User: The target is a bacterial dehydrogenase.

Target sequence: MTVSPFARALDTALDRSVVPGFSKIGYAVRRRLPTWPADPAIGALAGRHVAVTGATSGLGTATARQLSDLGAHVHLIVRNTDKAADIAAELRGASTTWKCDIGDLDSVRDCAARILADGPPLDGLVHNAGAMPPERAESPQGHELSMSIHVLGPVLLTELLRPAMKGRDARVVFVTSGGMYTQKLPVDDPDYTHGEYSGSTAYARSKRTQVELLPILTTRWARDGISVYAMHPGWAATPGVTDSLPAFDKVMGPVLRNVDTGADTTTWLIASQPRPRGGGLWMDRRERPTSFLPRTRPTSDERRRIWEWAAQAVDLTP

Starting minibinder: DYNLPKINDEEEEITLKLVDELMHSKLGVTFKNAEKIYNKAIKEGASEKVLFYFTFFYIIMQY

Predicted structure:
Amino acid sequence: MTVSPFARALDTALDRSVVPGFSKIGYAVRRRLPTWPADPAIGALAGRHVAVTGATSGLGTATARQLSDLGAHVHLIVRNTDKAADIAAELRGASTTWKCDIGDLDSVRDCAARILADGPPLDGLVHNAGAMPPERAESPQGHELSMSIHVLGPVLLTELLRPAMKGRDARVVFVTSGGMYTQKLPVDDPDYTHGEYSGSTAYARSKRTQVELLPILTTRWARDGISVYAMHPGWAATPGVTDSLPAFDKVMGPVLRNVDTGADTTTWLIASQPRPRGGGLWMDRRERPTSFLPRTRPTSDERRRIWEWAAQAVDLTP
Amino acid sequence: DYNLPKINDEEEEITLKLVDELMHSKLGVTFKNAEKIYNKAIKEGASEKVLFYFTFFYIIMQY
């Protein structure tokens, strides 16, 4: 086998700490360190209600299972209710299914109204739903679809569900991605209407936007006692990774995290006592920097401007 | 928390341009496309830090 310069660069990056830290090896080492935060108590979520969007595949299913194992009544917010029934049958605890297309703001409003009318108070909300359209597509409301699914729908859903979460020490977790590190906040073009579209870029931009809205959302939702977090799962084995890296996957497959390890930090953020500090990005139960390159760090004004756009897009007062 | 090389402003700009080229590749973010861009960057004299960060970002984009 010919060793390409890029293959050697991959080997070097794996040796330089960060890449092993994202793998299951990094998870396994950190878990054994004395600084590893304590597991949630057995039954930590007994009597609690936690909603998970995108619960029918991958990390969403693993998250729902882990929350159920901690005693939660899990609310599966999904597009495909038949798949949700299969997931619900596997859960150890009680569950309820709510039909919702997170990318469609009218579906989000309808789902929120049904939960407020017929559902319980909520102690947690995990925004796990995701998609990466290969070609530019718009939501029914005319917004770029990655941004709608990852930002607009989740912001609106959380906002509308504030009455159900008020006064409960509720926790909202945005599931983001390591890909967010590659992108600046798209302040001047949140809907990706200019330049050549790339599904990967659109996805990563939306994930950057999730993280950069945290300071504003934290302040806004704190009025109801809601704590807000983002997390990324590290290197989890998912269809996107295995499809994108076929040759790399033969070498790296044994070190990719499974979905249970990838869901660990979300479950810990929801269930842990004392409550983790809100407003930040988490991985392996520790708060992490939001930028590796200064050029990708937005100003407070840039965060405010994109928030004003998002708020207007979902008919909220900024 | 991460032990990453310090990089100057010009090197950051070059890195982000290479990542952008990769993300706009017709066949997507693949090993072959990343390898092609990496090899071209070597020929154009990219610094070791640019090459490291490009490779690092290729890896983390897979999630």

All structures and effects here come from comparing computed models, not from measurement.

Binder Y2 rests on target V18, F22, P289 and F292, while binder H24 hydrogen-bonds to target Y192 and the E196 backbone. Is Y2T/H24Y likely to gain or lose affinity?

Model: It is likely to lose affinity, so the starting design remains the current lead. The mutant has no reliable modelled placement. Threonine probably covers less of the hydrophobic patch, and tyrosine may not fit histidine's polar site, but either change could be responsible.

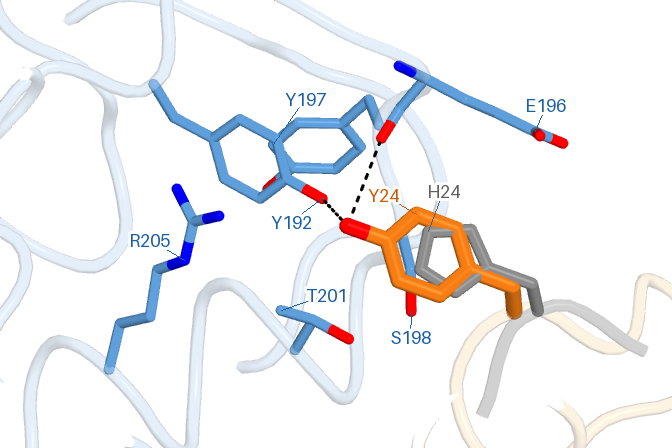
H24Y near target Y192, E196 and S198, with the old side chain gray, the new one orange and target residues blue. Each close-up shows one of several predicted models, with close polar atoms joined by dashes; the text goes by what most predictions agree on, which may be fewer bonds.

User: Binder M23 lies against target S200 and T201, and its backbone bonds to S198. In what direction, if any, would M23Q move binding?

Model: Downward, by prediction, and the change is not kept. Glutamine might seem suited to these polar neighbors, but the model finds no dependable pose, so contacts cannot explain the loss.

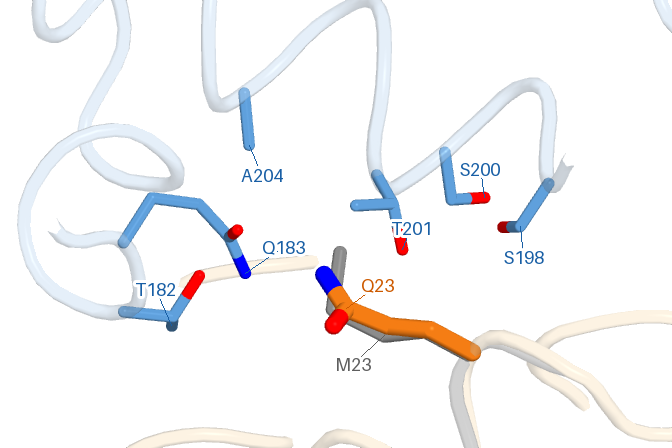
M23Q laid onto the earlier design's pose, near target Q183, S200 and T201.

User: Binder L4 sits against target V18 and F292. Does L4D improve affinity?

Model: No, predicted affinity drops, and L4 stays. The binder's placement becomes uncertain. A charged aspartate is probably a poor substitute for leucine beside two hydrophobic side chains.

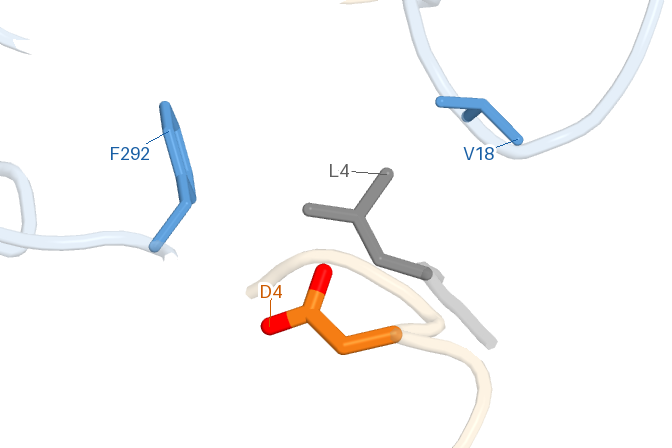
L4D beside target V18 and F292.

User: Binder E12 contacts target L293, P294 and R295, bonding to the R295 backbone. Binder E13 forms a salt bridge with that arginine, and T55 touches target F6, A9 and L10. Is binding enhanced by E12D/E13Y/T55A?

Model: No, predicted binding is greatly diminished, with no trustworthy pose, and the mutant is dropped. Shortening residue 12, removing a charge at 13 and trimming 55 could each cost contact, but their effects cannot be separated.

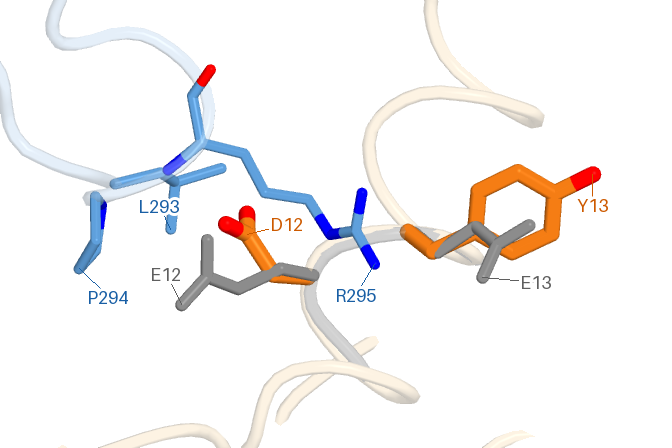
E12D and E13Y laid onto the earlier design's pose, beside target L293, P294 and R295.

User: Binder E13 pairs with target R295, M23 lies on target S200 and T201, and Y58 touches target F6 and L10. After E13K/M23Q/Y58F, does binding go down?

Model: No, it is predicted to stay about level, so the current lead stands. K13 lies against target R295 despite their like charges, and F58 keeps both hydrophobic contacts. Q23 now hydrogen-bonds to target Q183, S200 and T201. Its effect seems to depend on the changes accompanying it.

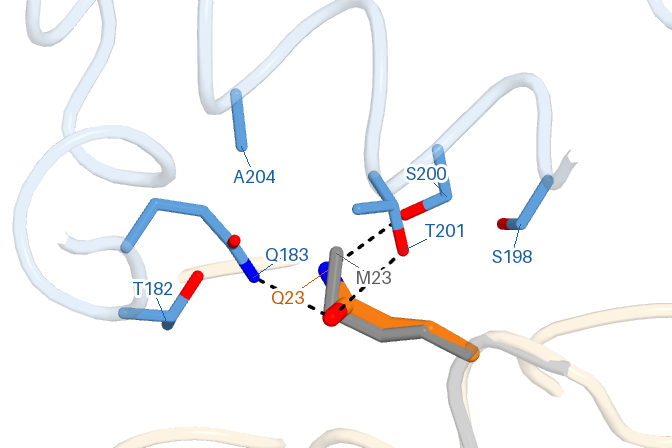
M23Q among target Q183, S198, S200 and T201.

User: Binder F31 covers target F6, A7 and L10, F56 meets target V18 and F292, and M61 touches target T182. Would F31M/F56M/M61R be a stronger or weaker binder?

Model: Much weaker in the prediction, and it is set aside. No convincing pose emerges. Losing two aromatic rings from hydrophobic patches may be costly, as may adding a charge at 61, but none of these is isolated.

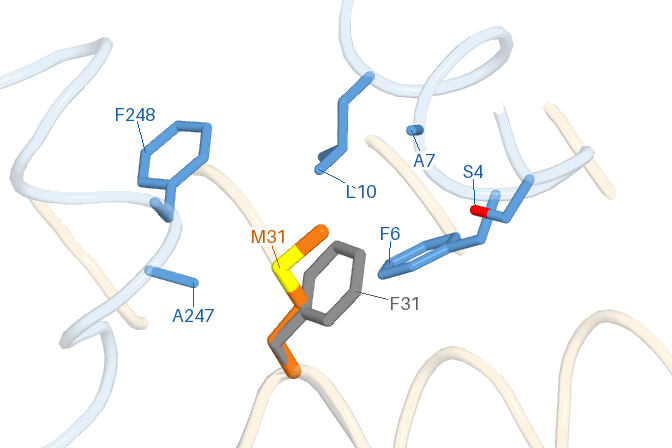
F31M laid onto the earlier design's pose, near target F6, A7 and L10.

User: Take E13K alone, which replaces the binder glutamate paired with target R295. Is it likely to gain or lose affinity?

Model: Likely neither; affinity probably holds, and the current lead keeps E13. The lysine still lies against R295, while binder I59 gains a backbone hydrogen bond to target W235 and binder D1 loses its pairing with target R288. The E13 salt bridge appears dispensable, perhaps because exposed charges are screened by water.

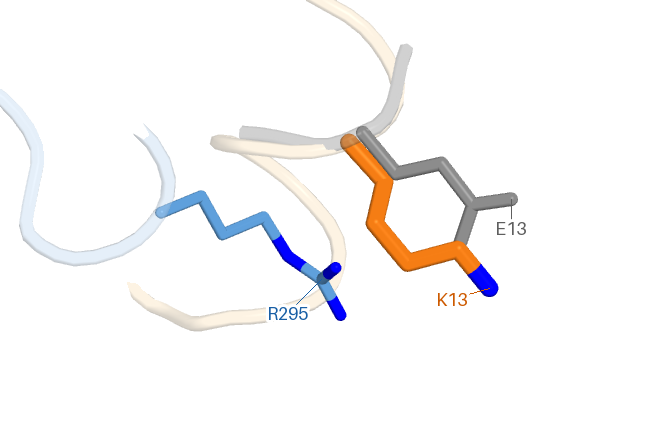
E13K beside target R295.

User: Binder Y38 rests on target P5, F6 and A9, and Y58 on target F6 and L10. Which way, if at all, would Y38A/Y58F move binding?

Model: Neither way; predicted binding stays about the same, and the pair is not adopted. Both new residues touch only target F6, while binder F57 picks up target Y181 and I59 trades target V19 for L14. The large ring at 38 seems unnecessary, possibly because neighboring packing adjusts.

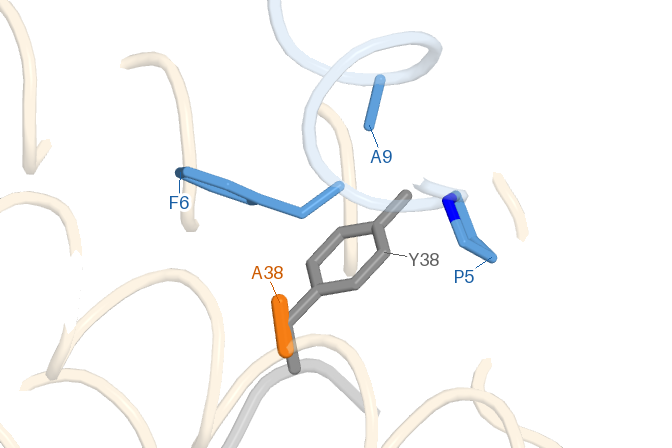
Y38A beside target P5, F6 and A9.

User: Binder F31 and Y58 both touch target F6 and L10. Binder Y63 lies along target G234, W235 and A236, with hydrogen bonds to W235 and S177. Does F31Y/Y58F/Y63M improve affinity?

Model: Yes, predicted affinity improves, and this mutant becomes the current lead. Y31 and F58 keep target F6 and both reach F248. M63 fits against target F22, G178, G234 and W235, where a flexible side chain may settle more easily than a ring. Y58F has already appeared in two neutral mutants, which hints at the other changes without settling the credit.

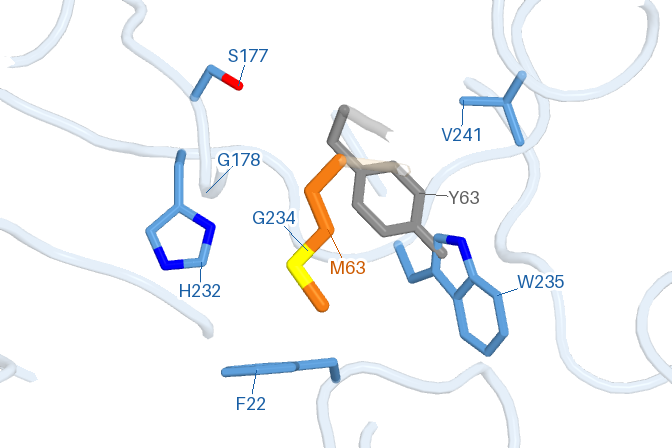
Y63M among target F22, G178, G234 and W235.

User: Binder M23 still lies on target S200 and T201, while E35 hydrogen-bonds to target S4 and touches F6. Is binding enhanced by M23Q/E35K?

Model: Yes, it is enhanced in the model, and both changes join the current lead. Q23 hydrogen-bonds to target Q183, S200 and T201, while K35 keeps F6 but loses the S4 bond. The amide plausibly suits this polar patch. Still, M23Q alone hurt the starting design, so the gain may depend on K35 or the changes already carried forward.

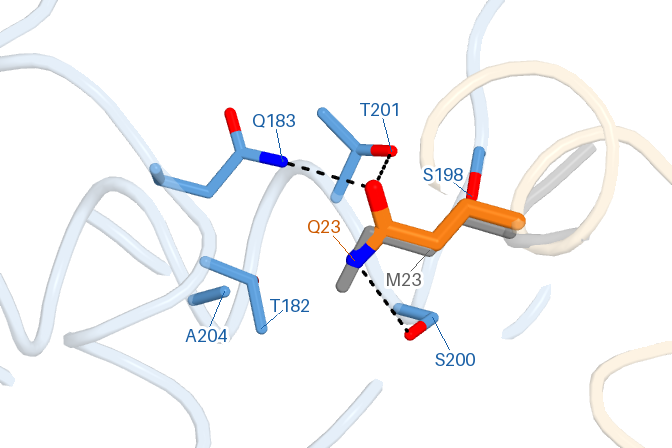
M23Q near target Q183, S200 and T201.

User: Binder V19 only grazes target T182, and H24 bonds to target Y192 and the E196 backbone. Binder M63 sits among target F22, G178, G234 and W235. Does binding fall with V19I/H24K/M63Y?

Model: Yes, it is predicted to fall, and the current lead is unchanged. I19 makes fuller contact with T182, but K24 loses both hydrogen bonds. Y63 bonds to the W235 backbone yet gives up packing against F22 and G178. Both mutants that replace H24 fare worse, suggesting that histidine matters, though neither isolates it.

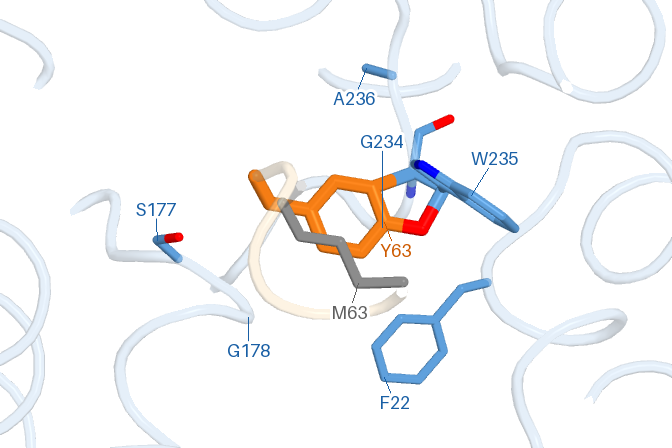
M63Y near target F22, G178, G234 and W235.

User: Binder M61 touches target T182, and Q62 contacts target W235, L245 and F248. Would you call M61Y/Q62L stronger or weaker?

Model: Weaker, as modelled, so neither change is kept. Y61 adds contacts with target G179, S200 and A204, including hydrogen bonds to S200, but binder Q23 loses its own bond to that serine. L62 loses target W235. The tyrosine may be competing with Q23, so its new contacts need not be a net gain.

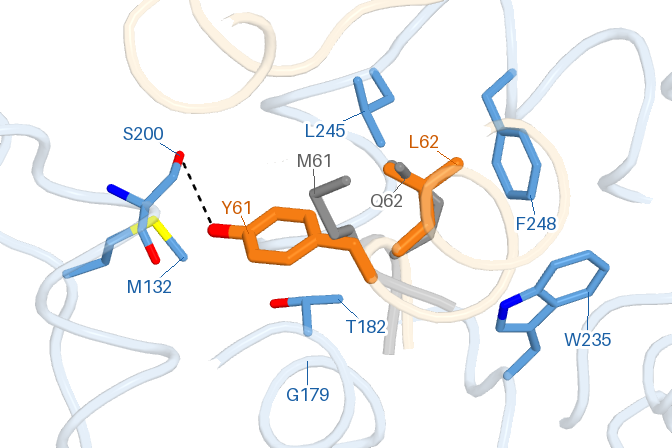
M61Y and Q62L near target T182, S200, W235, L245 and F248.

User: Binder E12 lies along target L293, P294 and R295, bonding to the R295 backbone, and Q23 bonds to target Q183, S200 and T201. Is E12F/Q23M likely to gain or lose affinity?

Model: It is likely to lose a great deal, and it is discarded. The model cannot place it with confidence. Neither new side chain can replace the old hydrogen bonds. Since methionine at 23 was tolerated earlier, and the E12D mutant also fared badly, suspicion falls on position 12, without proof.

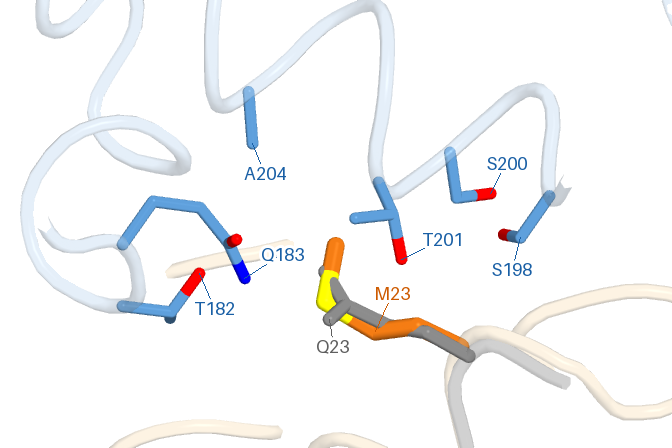
Q23M near target Q183, S200 and T201.

User: Binder I60 contacts target F22, G178 and Y181, and shares a backbone hydrogen bond with G179. In what direction would I60Q move binding?

Model: Sharply upward, by prediction, making this the current lead. Q60 keeps G178, Y181 and the G179 bond, but leaves F22. Farther away, binder N3 gains hydrogen bonds to target R16, and Q23 trades its bond to target S200 for one to T182. A side chain without isoleucine's early branch may let the binder seat better, though the local contacts do not explain so large a gain.

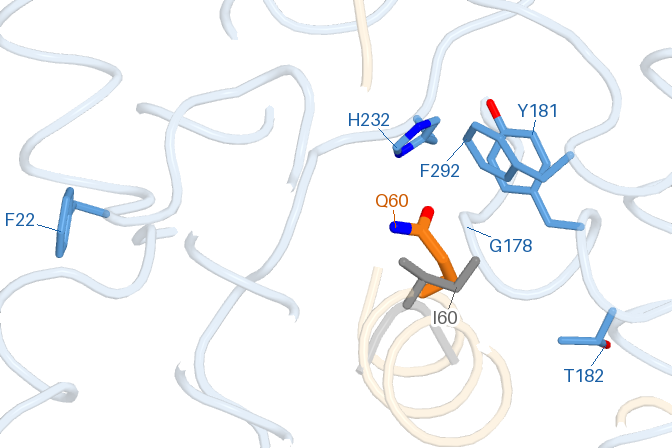
I60Q near target F22, G178 and Y181.

User: Binder A34 sits against target F6. Does A34Q improve affinity?

Model: No, predicted affinity drops steeply, and A34 stays. Q34 makes no lasting contact with the target. Binder Y31 loses target L10, and N3 loses a backbone bond to target R16. A larger, polar side chain probably cannot occupy alanine's snug spot beside the ring.

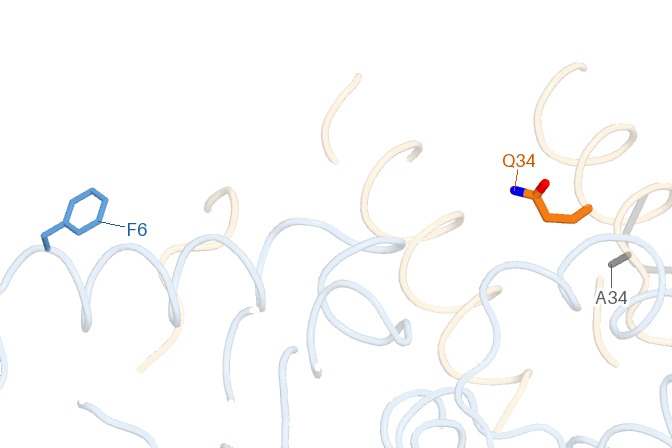
A34Q beside target F6.

User: Binder F57 touches target Y181, T182, F292 and L293. Binder M63 lies on target G234 and W235, with a backbone bond to G178. Is binding enhanced by F57Y/M63I?

Model: No, modelled binding is much diminished, and the current lead holds. Y57 bonds to the Y181 backbone but loses F292. I63 adds contact with target F22, and its backbone bonds to S177 instead of G178. Binder N3 also loses its bonds to target R16. Either the added hydroxyl or the branched isoleucine may disturb the fit.

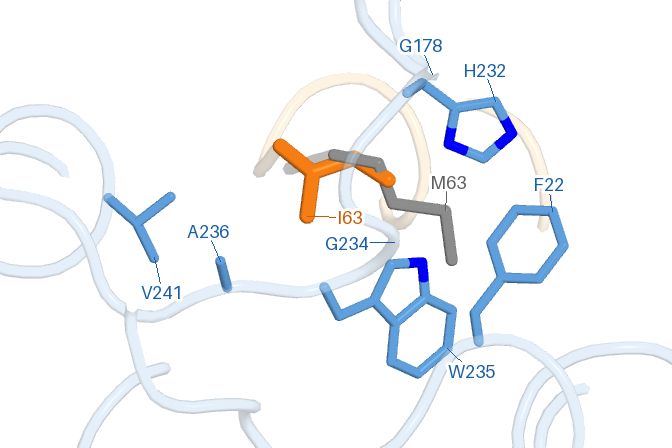
M63I among target F22, G178, G234 and W235.

User: Returning to binder A34, against target F6, does binding go down after A34D?

Model: Yes, it is predicted to go far down, and the change is not kept. D34 finds no stable partner on the target, the binder shifts, and its N3 and P5 lose target R16. As with glutamine, extra size and polarity seem unwelcome beside F6.

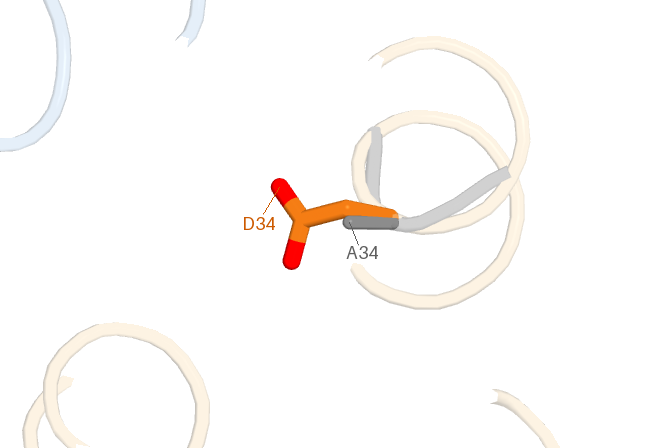
A34D with the old binder laid onto the new pose, and no target residue close enough to be drawn.

User: Which design comes out best overall?

Model: The one carrying M23Q/F31Y/E35K/Y58F/I60Q/Y63M. It has a confidently modelled interface and is predicted to bind far better than the start.

Its sequence: DYNLPKINDEEEEITLKLVDELQHSKLGVTYKNAKKIYNKAIKEGASEKVLFYFTFFFIQMQM

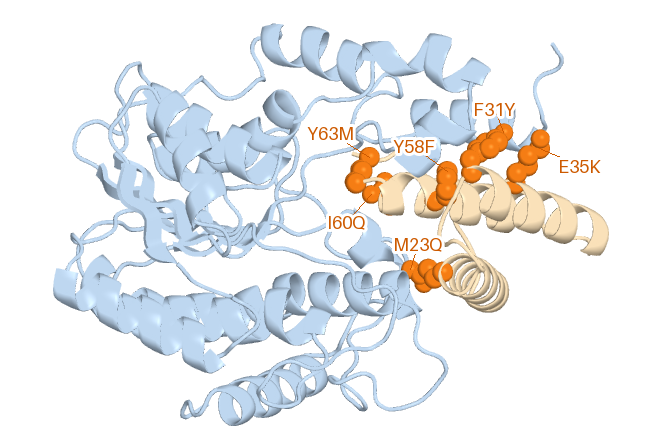
The whole final complex, with the target pale blue, the binder pale orange and side chains that differ from the start as orange spheres.

User: What does this target want from a binder?

Model: The predictions favor close, largely hydrophobic packing over target F6 and L10, supplied by binder Y31, T55, F58 and I59, with a small alanine at 34 against F6. Around target F292 and L293, they favor nonpolar or aromatic side chains at binder 2, 4, 56 and 57, though only position 4 was changed alone.

Near target G178 and Y181, glutamine at binder 60 gives the clearest predicted gain. With less certainty, the models favor methionine at 63 against target W235, histidine at 24 by target E196, and glutamate at 12 by target R295. Glutamine at 23 suits the polar patch around target Q183 and T201, but only in some sequence backgrounds.

Binder positions 13 and 38 appear tolerant. The predictions argue against aspartate at 4, larger polar residues at 34, and assuming that extra contacts, such as those of tyrosine at 61, mean tighter binding.